A leucine in a loop of the target, a DUF1076 domain-containing protein from Escherichia, lay where the framework and CDR3 of the starting nanobody came together. Around it, the site consisted of proline-bearing loops, a neighboring helix and a few charged side chains.

Target sequence: DNNYFQSVMAEHRENKTGNKILMEKINSCVFGTDSNHFSCPESFLTCPITLDTPANGVFMRNSQGAEICSLYDKDALVQLVETGGAHPLSREPITESMIMRKDECHFDTKREAFCCK

Starting nanobody: AVQLQASGGGFVQPGGSLRLSCAASGFTFSDYAMGWFRQAPGKEREFVSAIFLGTGFTYYADSVKGRFTISRDNSKNTVYLQMNSLRAEDTATYYCAASGVTPDARRRQRYWGQGTQVTVSS

Predicted complex (target, then binder):
Amino acid sequence: DNNYFQSVMAEHRENKTGNKILMEKINSCVFGTDSNHFSCPESFLTCPITLDTPANGVFMRNSQGAEICSLYDKDALVQLVETGGAHPLSREPITESMIMRKDECHFDTKREAFCCK
Amino acid sequence: AVQLQASGGGFVQPGGSLRLSCAASGFTFSDYAMGWFRQAPGKEREFVSAIFLGTGFTYYADSVKGRFTISRDNSKNTVYLQMNSLRAEDTATYYCAASGVTPDARRRQRYWGQGTQVTVSS
Repeated sequence: DNNYFQSVMAEHRENKTGNKILMEKINSCVFGTDSNHFSCPESFLTCPITLDTPANGVFMRNSQGAEICSLYDKDALVQLVETGGAHPLSREPITESMIMRKDECHFDTKREAFCCK
Repeated sequence: AVQLQASGGGFVQPGGSLRLSCAASGFTFSDYAMGWFRQAPGKEREFVSAIFLGTGFTYYADSVKGRFTISRDNSKNTVYLQMNSLRAEDTATYYCAASGVTPDARRRQRYWGQGTQVTVSS
């Protein structure tokens, strides 16, 4: 059925475009991690996906619009996005506005969390 | 008290298979990501695989991708690692871990199990 085929192809294109924009944001925000760079307990440098400290990290908000964020392993986050996975902490769809640059985030000792602008 | 009990290790020839199990208690299993790590003598512990809460998204280290399969059974509070096409370099003590997304994102709760030995040798 031609209408069904066109509908399926349109859904495929939309998913591909959304993933591309999100992937470009992740790649532009990735940085090499070094525990000496952040004044925080080491446990806050552990990626929620890999359960380990990433060599290449990306900050992502803990939920839509949240000030609090967490450090993720870049490769694991990319694989999560490529498979259409939900946000590991909030179970929401992952959006590009959740992906933060290193310079947008800092460790807040009073709140005991990474916070973003 | 939180307990993670890994089992299923043993001796196997190259090309063989083993299935590891990790039974969990003392926390709400479905709220935790589960993972496997391994450590060979004289080496640092390395990530092997993880399976997430919710949809069951899985992630694998490149060295095991295509050979190992992680799965979980929330009704039995158990995570599994099916290891196929085993190689000598897979020889290690395998540890299971649970990593919590706490409702309070300020605290990270990570629990480790006892290891189970896997030896791949002819």

All structures and binding outcomes here were computed, and none was checked by experiment. Residues were numbered sequentially along each chain, without an antibody numbering scheme, making that target leucine L51. Each variant was compared with the current lead, initially the starting nanobody.

The first variant carried F57H in the binder's CDR2, where phenylalanine rested against Q79 and L80 of the target helix. It underperformed in silico. The model could not place it reliably, but a smaller, more polar ring may have been a poorer partner for the target's L80.

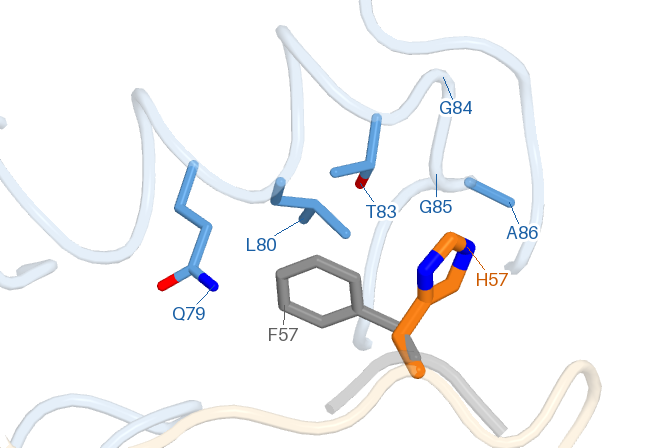
F57H is shown with the old side chain in gray, the new one in orange and target residues, including Q79, L80 and T83, in blue. Dashes in these pictures mark polar contacts in a single prediction; only those that persist from model to model count as bonds in the text.

In CDR3, R108E replaced an arginine that hydrogen-bonded to the target's S70 and to the backbone of its T46. The edit was predicted to weaken binding. No dependable pose emerged, though glutamate's inability to donate side-chain hydrogen bonds offered a plausible reason.

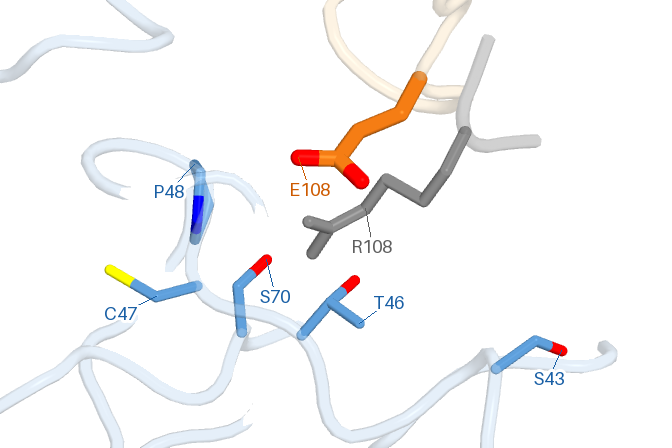
R108E is shown near target S43, T46, P48 and S70.

R108S exchanged the same arginine, with its bonds to target T46 and S70, for a small neutral residue. By the model, this variant was less likely to bind, and its placement was uncertain. Charge reversal alone therefore seemed not to explain the glutamate result, and arginine's reach or positive charge probably mattered.

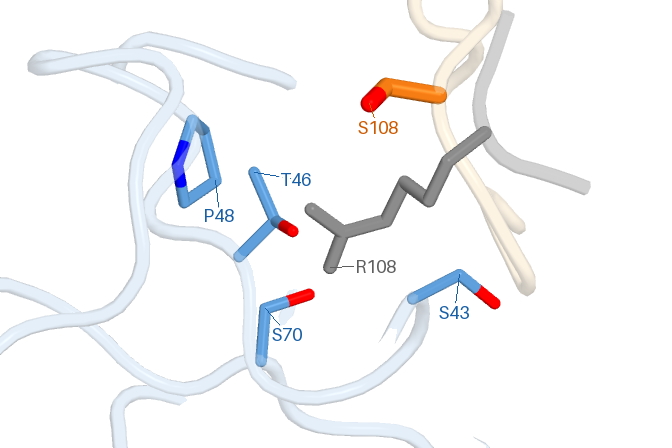
Target S43, T46, P48 and S70 surround R108S.

The edit S99L enlarged a CDR3 serine that lay against the target's L51. This variant outperformed the start by a wide margin in silico and became the current lead. Leucine kept the L51 contact and also reached target T46. Elsewhere, binder V101 gained packing with target P48, binder P103 met target L89, and the backbone of binder S30 hydrogen-bonded to target R91. The larger nonpolar side chain probably filled space that serine had left open, helping CDR3 settle.

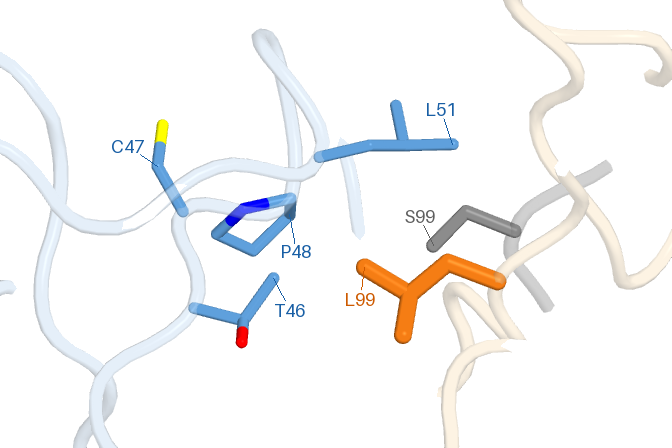
S99L appears beside target T46, C47, P48 and L51.

With L99 carried forward, V101M changed a CDR3 valine that contacted the target's P48 and L89 and made a backbone hydrogen bond to its R91. Predicted binding weakened sharply. Methionine kept both packing partners and added target P88, but the hydrogen bond disappeared. A long, flexible side chain may have shifted a backbone that compact valine had held in place.

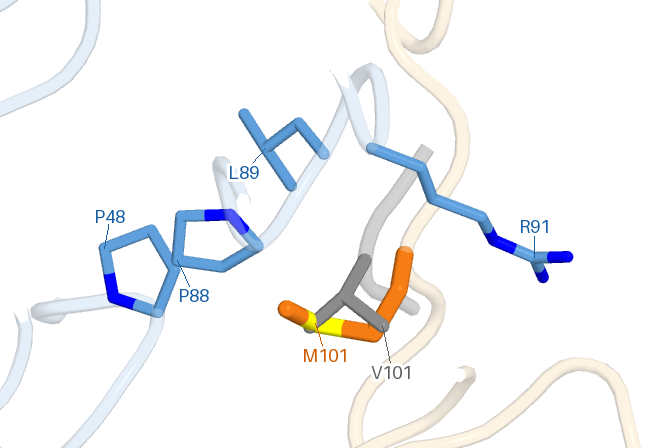
V101M is drawn with target P48, P88, L89 and R91.

Y59F removed the hydroxyl from a CDR2 tyrosine lying across the target's I49, T50, A76 and Q79. The model rated the variant far less likely to bind. Phenylalanine retained those contacts, while binder S30 lost its backbone bond to target R91. The hydroxyl may have suited the partly polar surroundings, but the local contacts did not explain so large a drop.

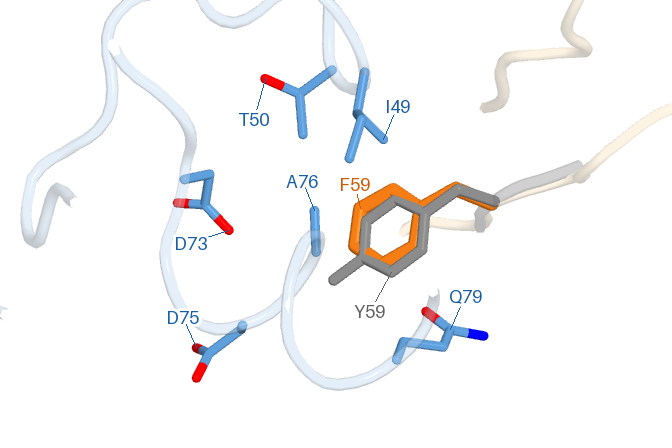
Y59F is shown among target I49, T50, D73, D75, A76 and Q79.

Next came T102G, at a CDR3 threonine that only grazed the target's L89. It underperformed the current lead in silico. Glycine was just as marginal a contact, but the adjacent binder P103 lost its packing with target L89 and S90. Added backbone freedom probably loosened this part of the loop.

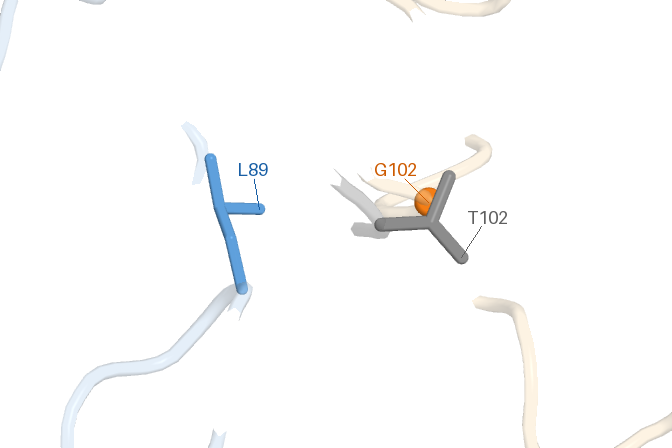
T102G appears next to target L89.

A98F put a large ring at the base of CDR3, where alanine had scarcely reached the target's L51. Predicted binding was essentially unchanged, and the edit was not kept. The ring likewise only brushed L51. Binder D31 gained a salt bridge with target R91, and binder A33 and F57 gained packing with target L51 and I49, respectively. Meanwhile, binder S30, F52 and V101 lost their respective contacts with target R91, I49 and P48, so gains and losses apparently canceled.

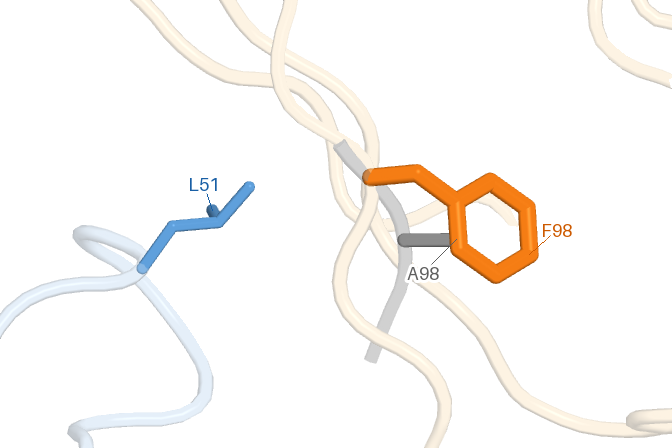
A98F is drawn with target L51.

In CDR1, S30Q lengthened a residue whose backbone hydrogen-bonded to the target's R91. The variant was about as likely to bind, by the model, and the current lead stayed in place. Glutamine preserved the bond, presumably because a main-chain interaction asked little of the side chain.

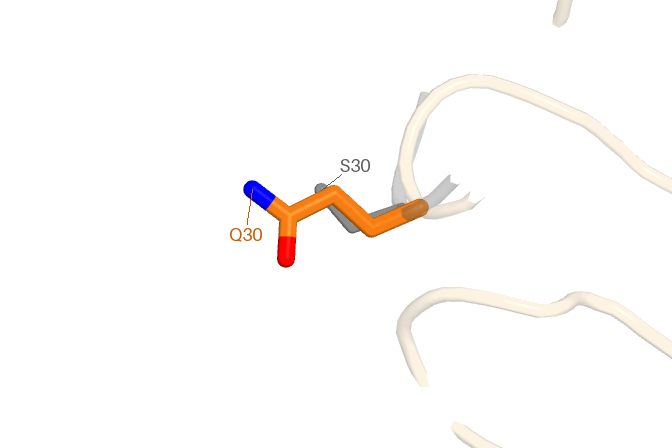
S30Q is shown with no target residue close enough to be drawn.

R108L altered the CDR3 arginine, which in the current lead only skimmed the target's S43, T46, P48 and S70. The variant underperformed heavily in silico and yielded no trustworthy pose. Such light contacts did not account for the loss. Since acidic, small polar and hydrophobic replacements had all fallen short, a long, positively charged hydrogen-bond donor seemed to be preferred.

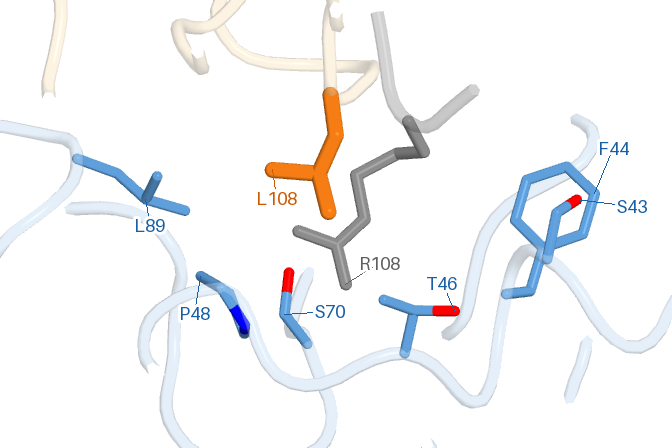
R108L is shown with target S43, F44, T46, P48, S70 and L89.

F57V traded the CDR2 ring that leaned on the target's L80 for a short, branched side chain. It was predicted to weaken binding greatly, and the model found no convincing arrangement of the complex. Taken with histidine, valine suggested that this position needed both size and nonpolar character to cover the helix.

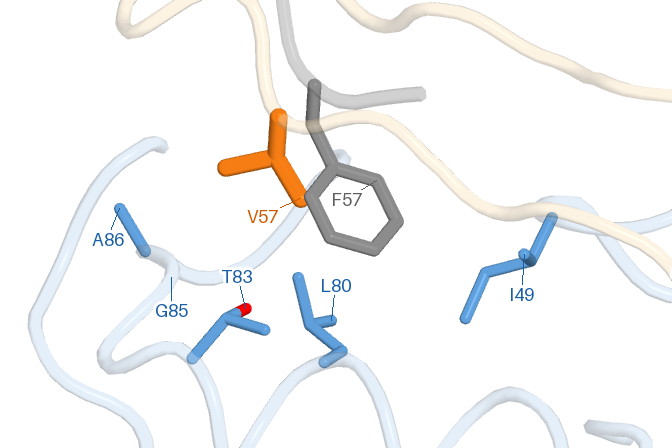
F57V appears near target I49, L80 and T83.

L99V shortened the binder leucine that spanned the target's T46 and L51. Binding became less likely, by the model. Valine held L51 but no longer reached T46, and binder R110 also lost its packing with L51. New contacts from binder A50, A105 and R106 to target L51, N62 and R111, respectively, did not compensate. Like the original serine, valine was probably too short for the space.

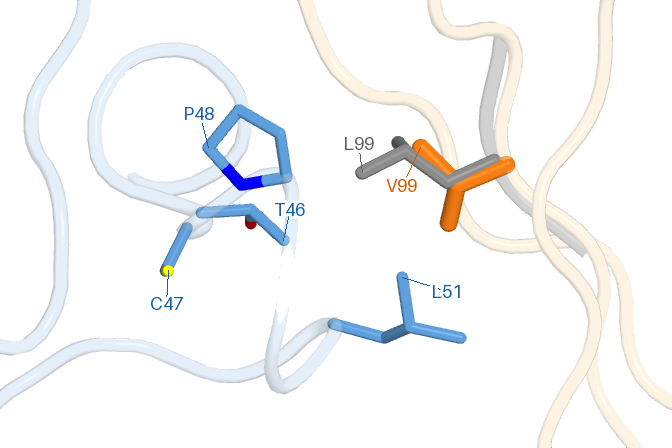
Target T46, C47, P48 and L51 are drawn around L99V.

The edit D31W replaced a CDR1 aspartate in glancing contact with the target's R91. In silico, the variant underperformed by a large margin, and its pose could not be assigned with confidence. Aspartate had formed a salt bridge with R91 in the starting complex, so lost charge attraction, tryptophan's bulk or both may have been responsible.

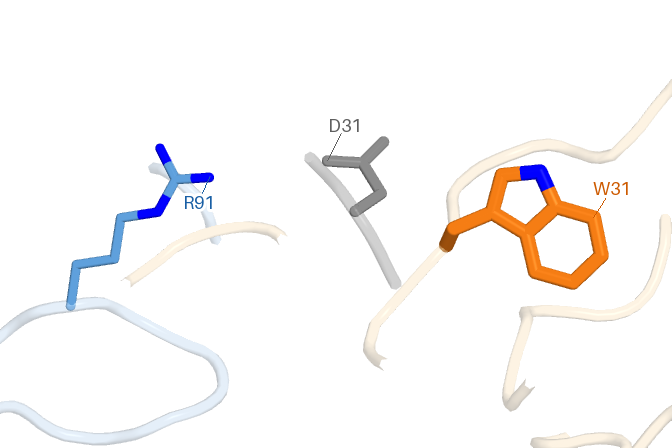
D31W is shown beside target R91.

A105G removed the methyl group of a CDR3 alanine at the fringe of the target's F44, I68, E112 and A113. Much weaker binding was predicted. Glycine lightly brushed target N62, I68 and A113, while binder S30, V101 and P103 lost their respective contacts with target R91, P48 and L89. As at binder position 102, extra flexibility may have unsettled the loop well beyond the edited residue.

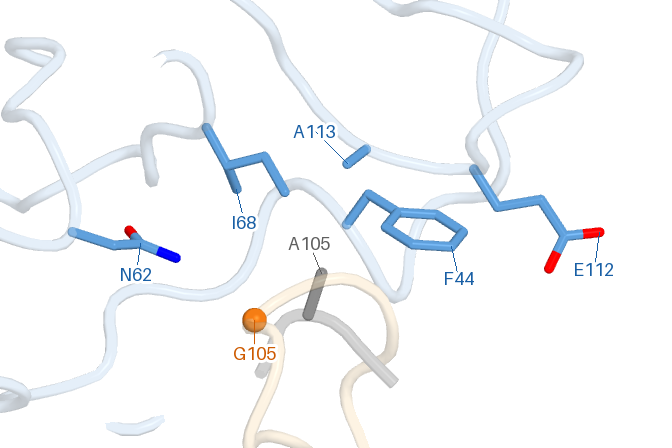
A105G appears among target F44, N62, I68, E112 and A113.

In CDR2, F52L replaced a ring that sat against the target's P48, I49 and P88. The edit was predicted to strengthen binding, and it joined S99L in the current lead. Leucine itself kept only the P88 contact, but binder F57 now reached target I49 and binder Y59 met target D75. The smaller side chain may have let these neighboring rings seat more closely.

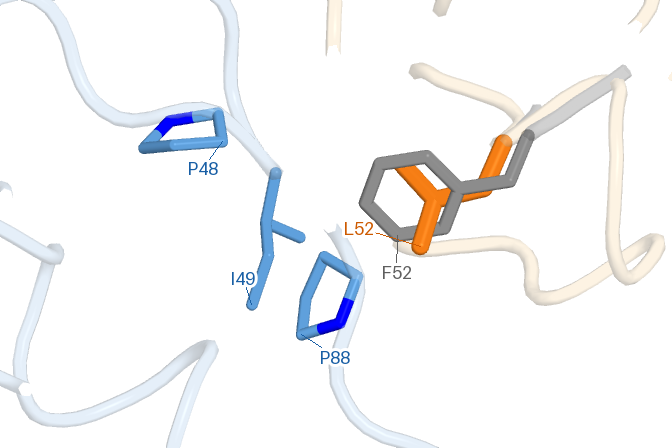
F52L is drawn with target P48, I49 and P88.

V101M was then tested on this background, where the binder's valine still contacted target P48 and L89. The variant underperformed the current lead in silico. Methionine kept P48 but exchanged L89 for P88, and binder P103 and R108 lost their packing with target S90 and T46, respectively. On both backgrounds, the longer side chain seemed to reach P88 at the expense of CDR3's wider fit.

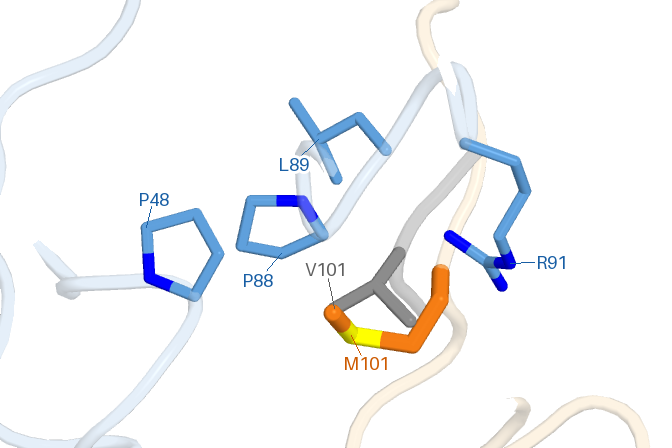
Target P48, P88, L89 and R91 are shown around V101M.

The best design of the series combined S99L and F52L. It far outperformed the start in silico, and its interface was predicted with confidence.

Final nanobody: AVQLQASGGGFVQPGGSLRLSCAASGFTFSDYAMGWFRQAPGKEREFVSAILLGTGFTYYADSVKGRFTISRDNSKNTVYLQMNSLRAEDTATYYCAALGVTPDARRRQRYWGQGTQVTVSS

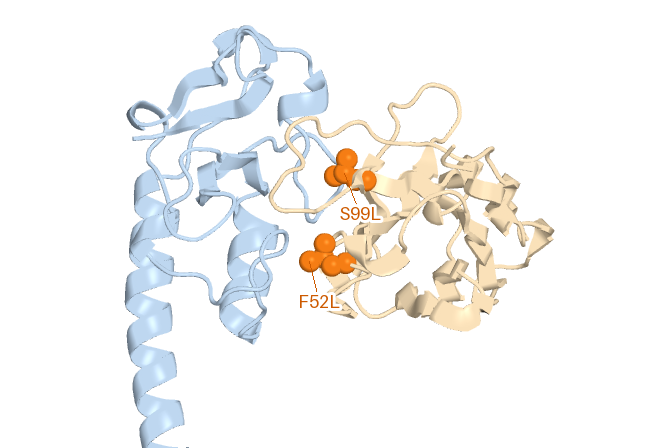
The whole final complex is shown with the target in pale blue, the binder in pale orange and the side chains that differ from the start as orange spheres.

For this target, the predictions favored a binder that enclosed L51 and its loop with nonpolar side chains of matching size. Leucine at binder position 99 bridged target T46 and L51, while framework F37 and F47 covered the target's T50 to D52. Binder R110 added a hydrogen bond to the L51 backbone and a salt bridge with target D52. Along the target helix, the preferred binder residues were phenylalanine at 57 and tyrosine, with its hydroxyl, at 59. Near the target's P48 and P88, moderate aliphatic side chains did best, namely leucine at binder position 52 and valine at 101.

At the polar edges, the predictions favored keeping the binder's R108 near target S70 and its D31 near target R91, whereas binder positions 30 and 98 tolerated the replacements tried. They argued against shortening binder residues 57 or 99, lengthening 101, or putting glycine at 102 or 105, where even residues that hardly met the target appeared to support the shape of CDR3.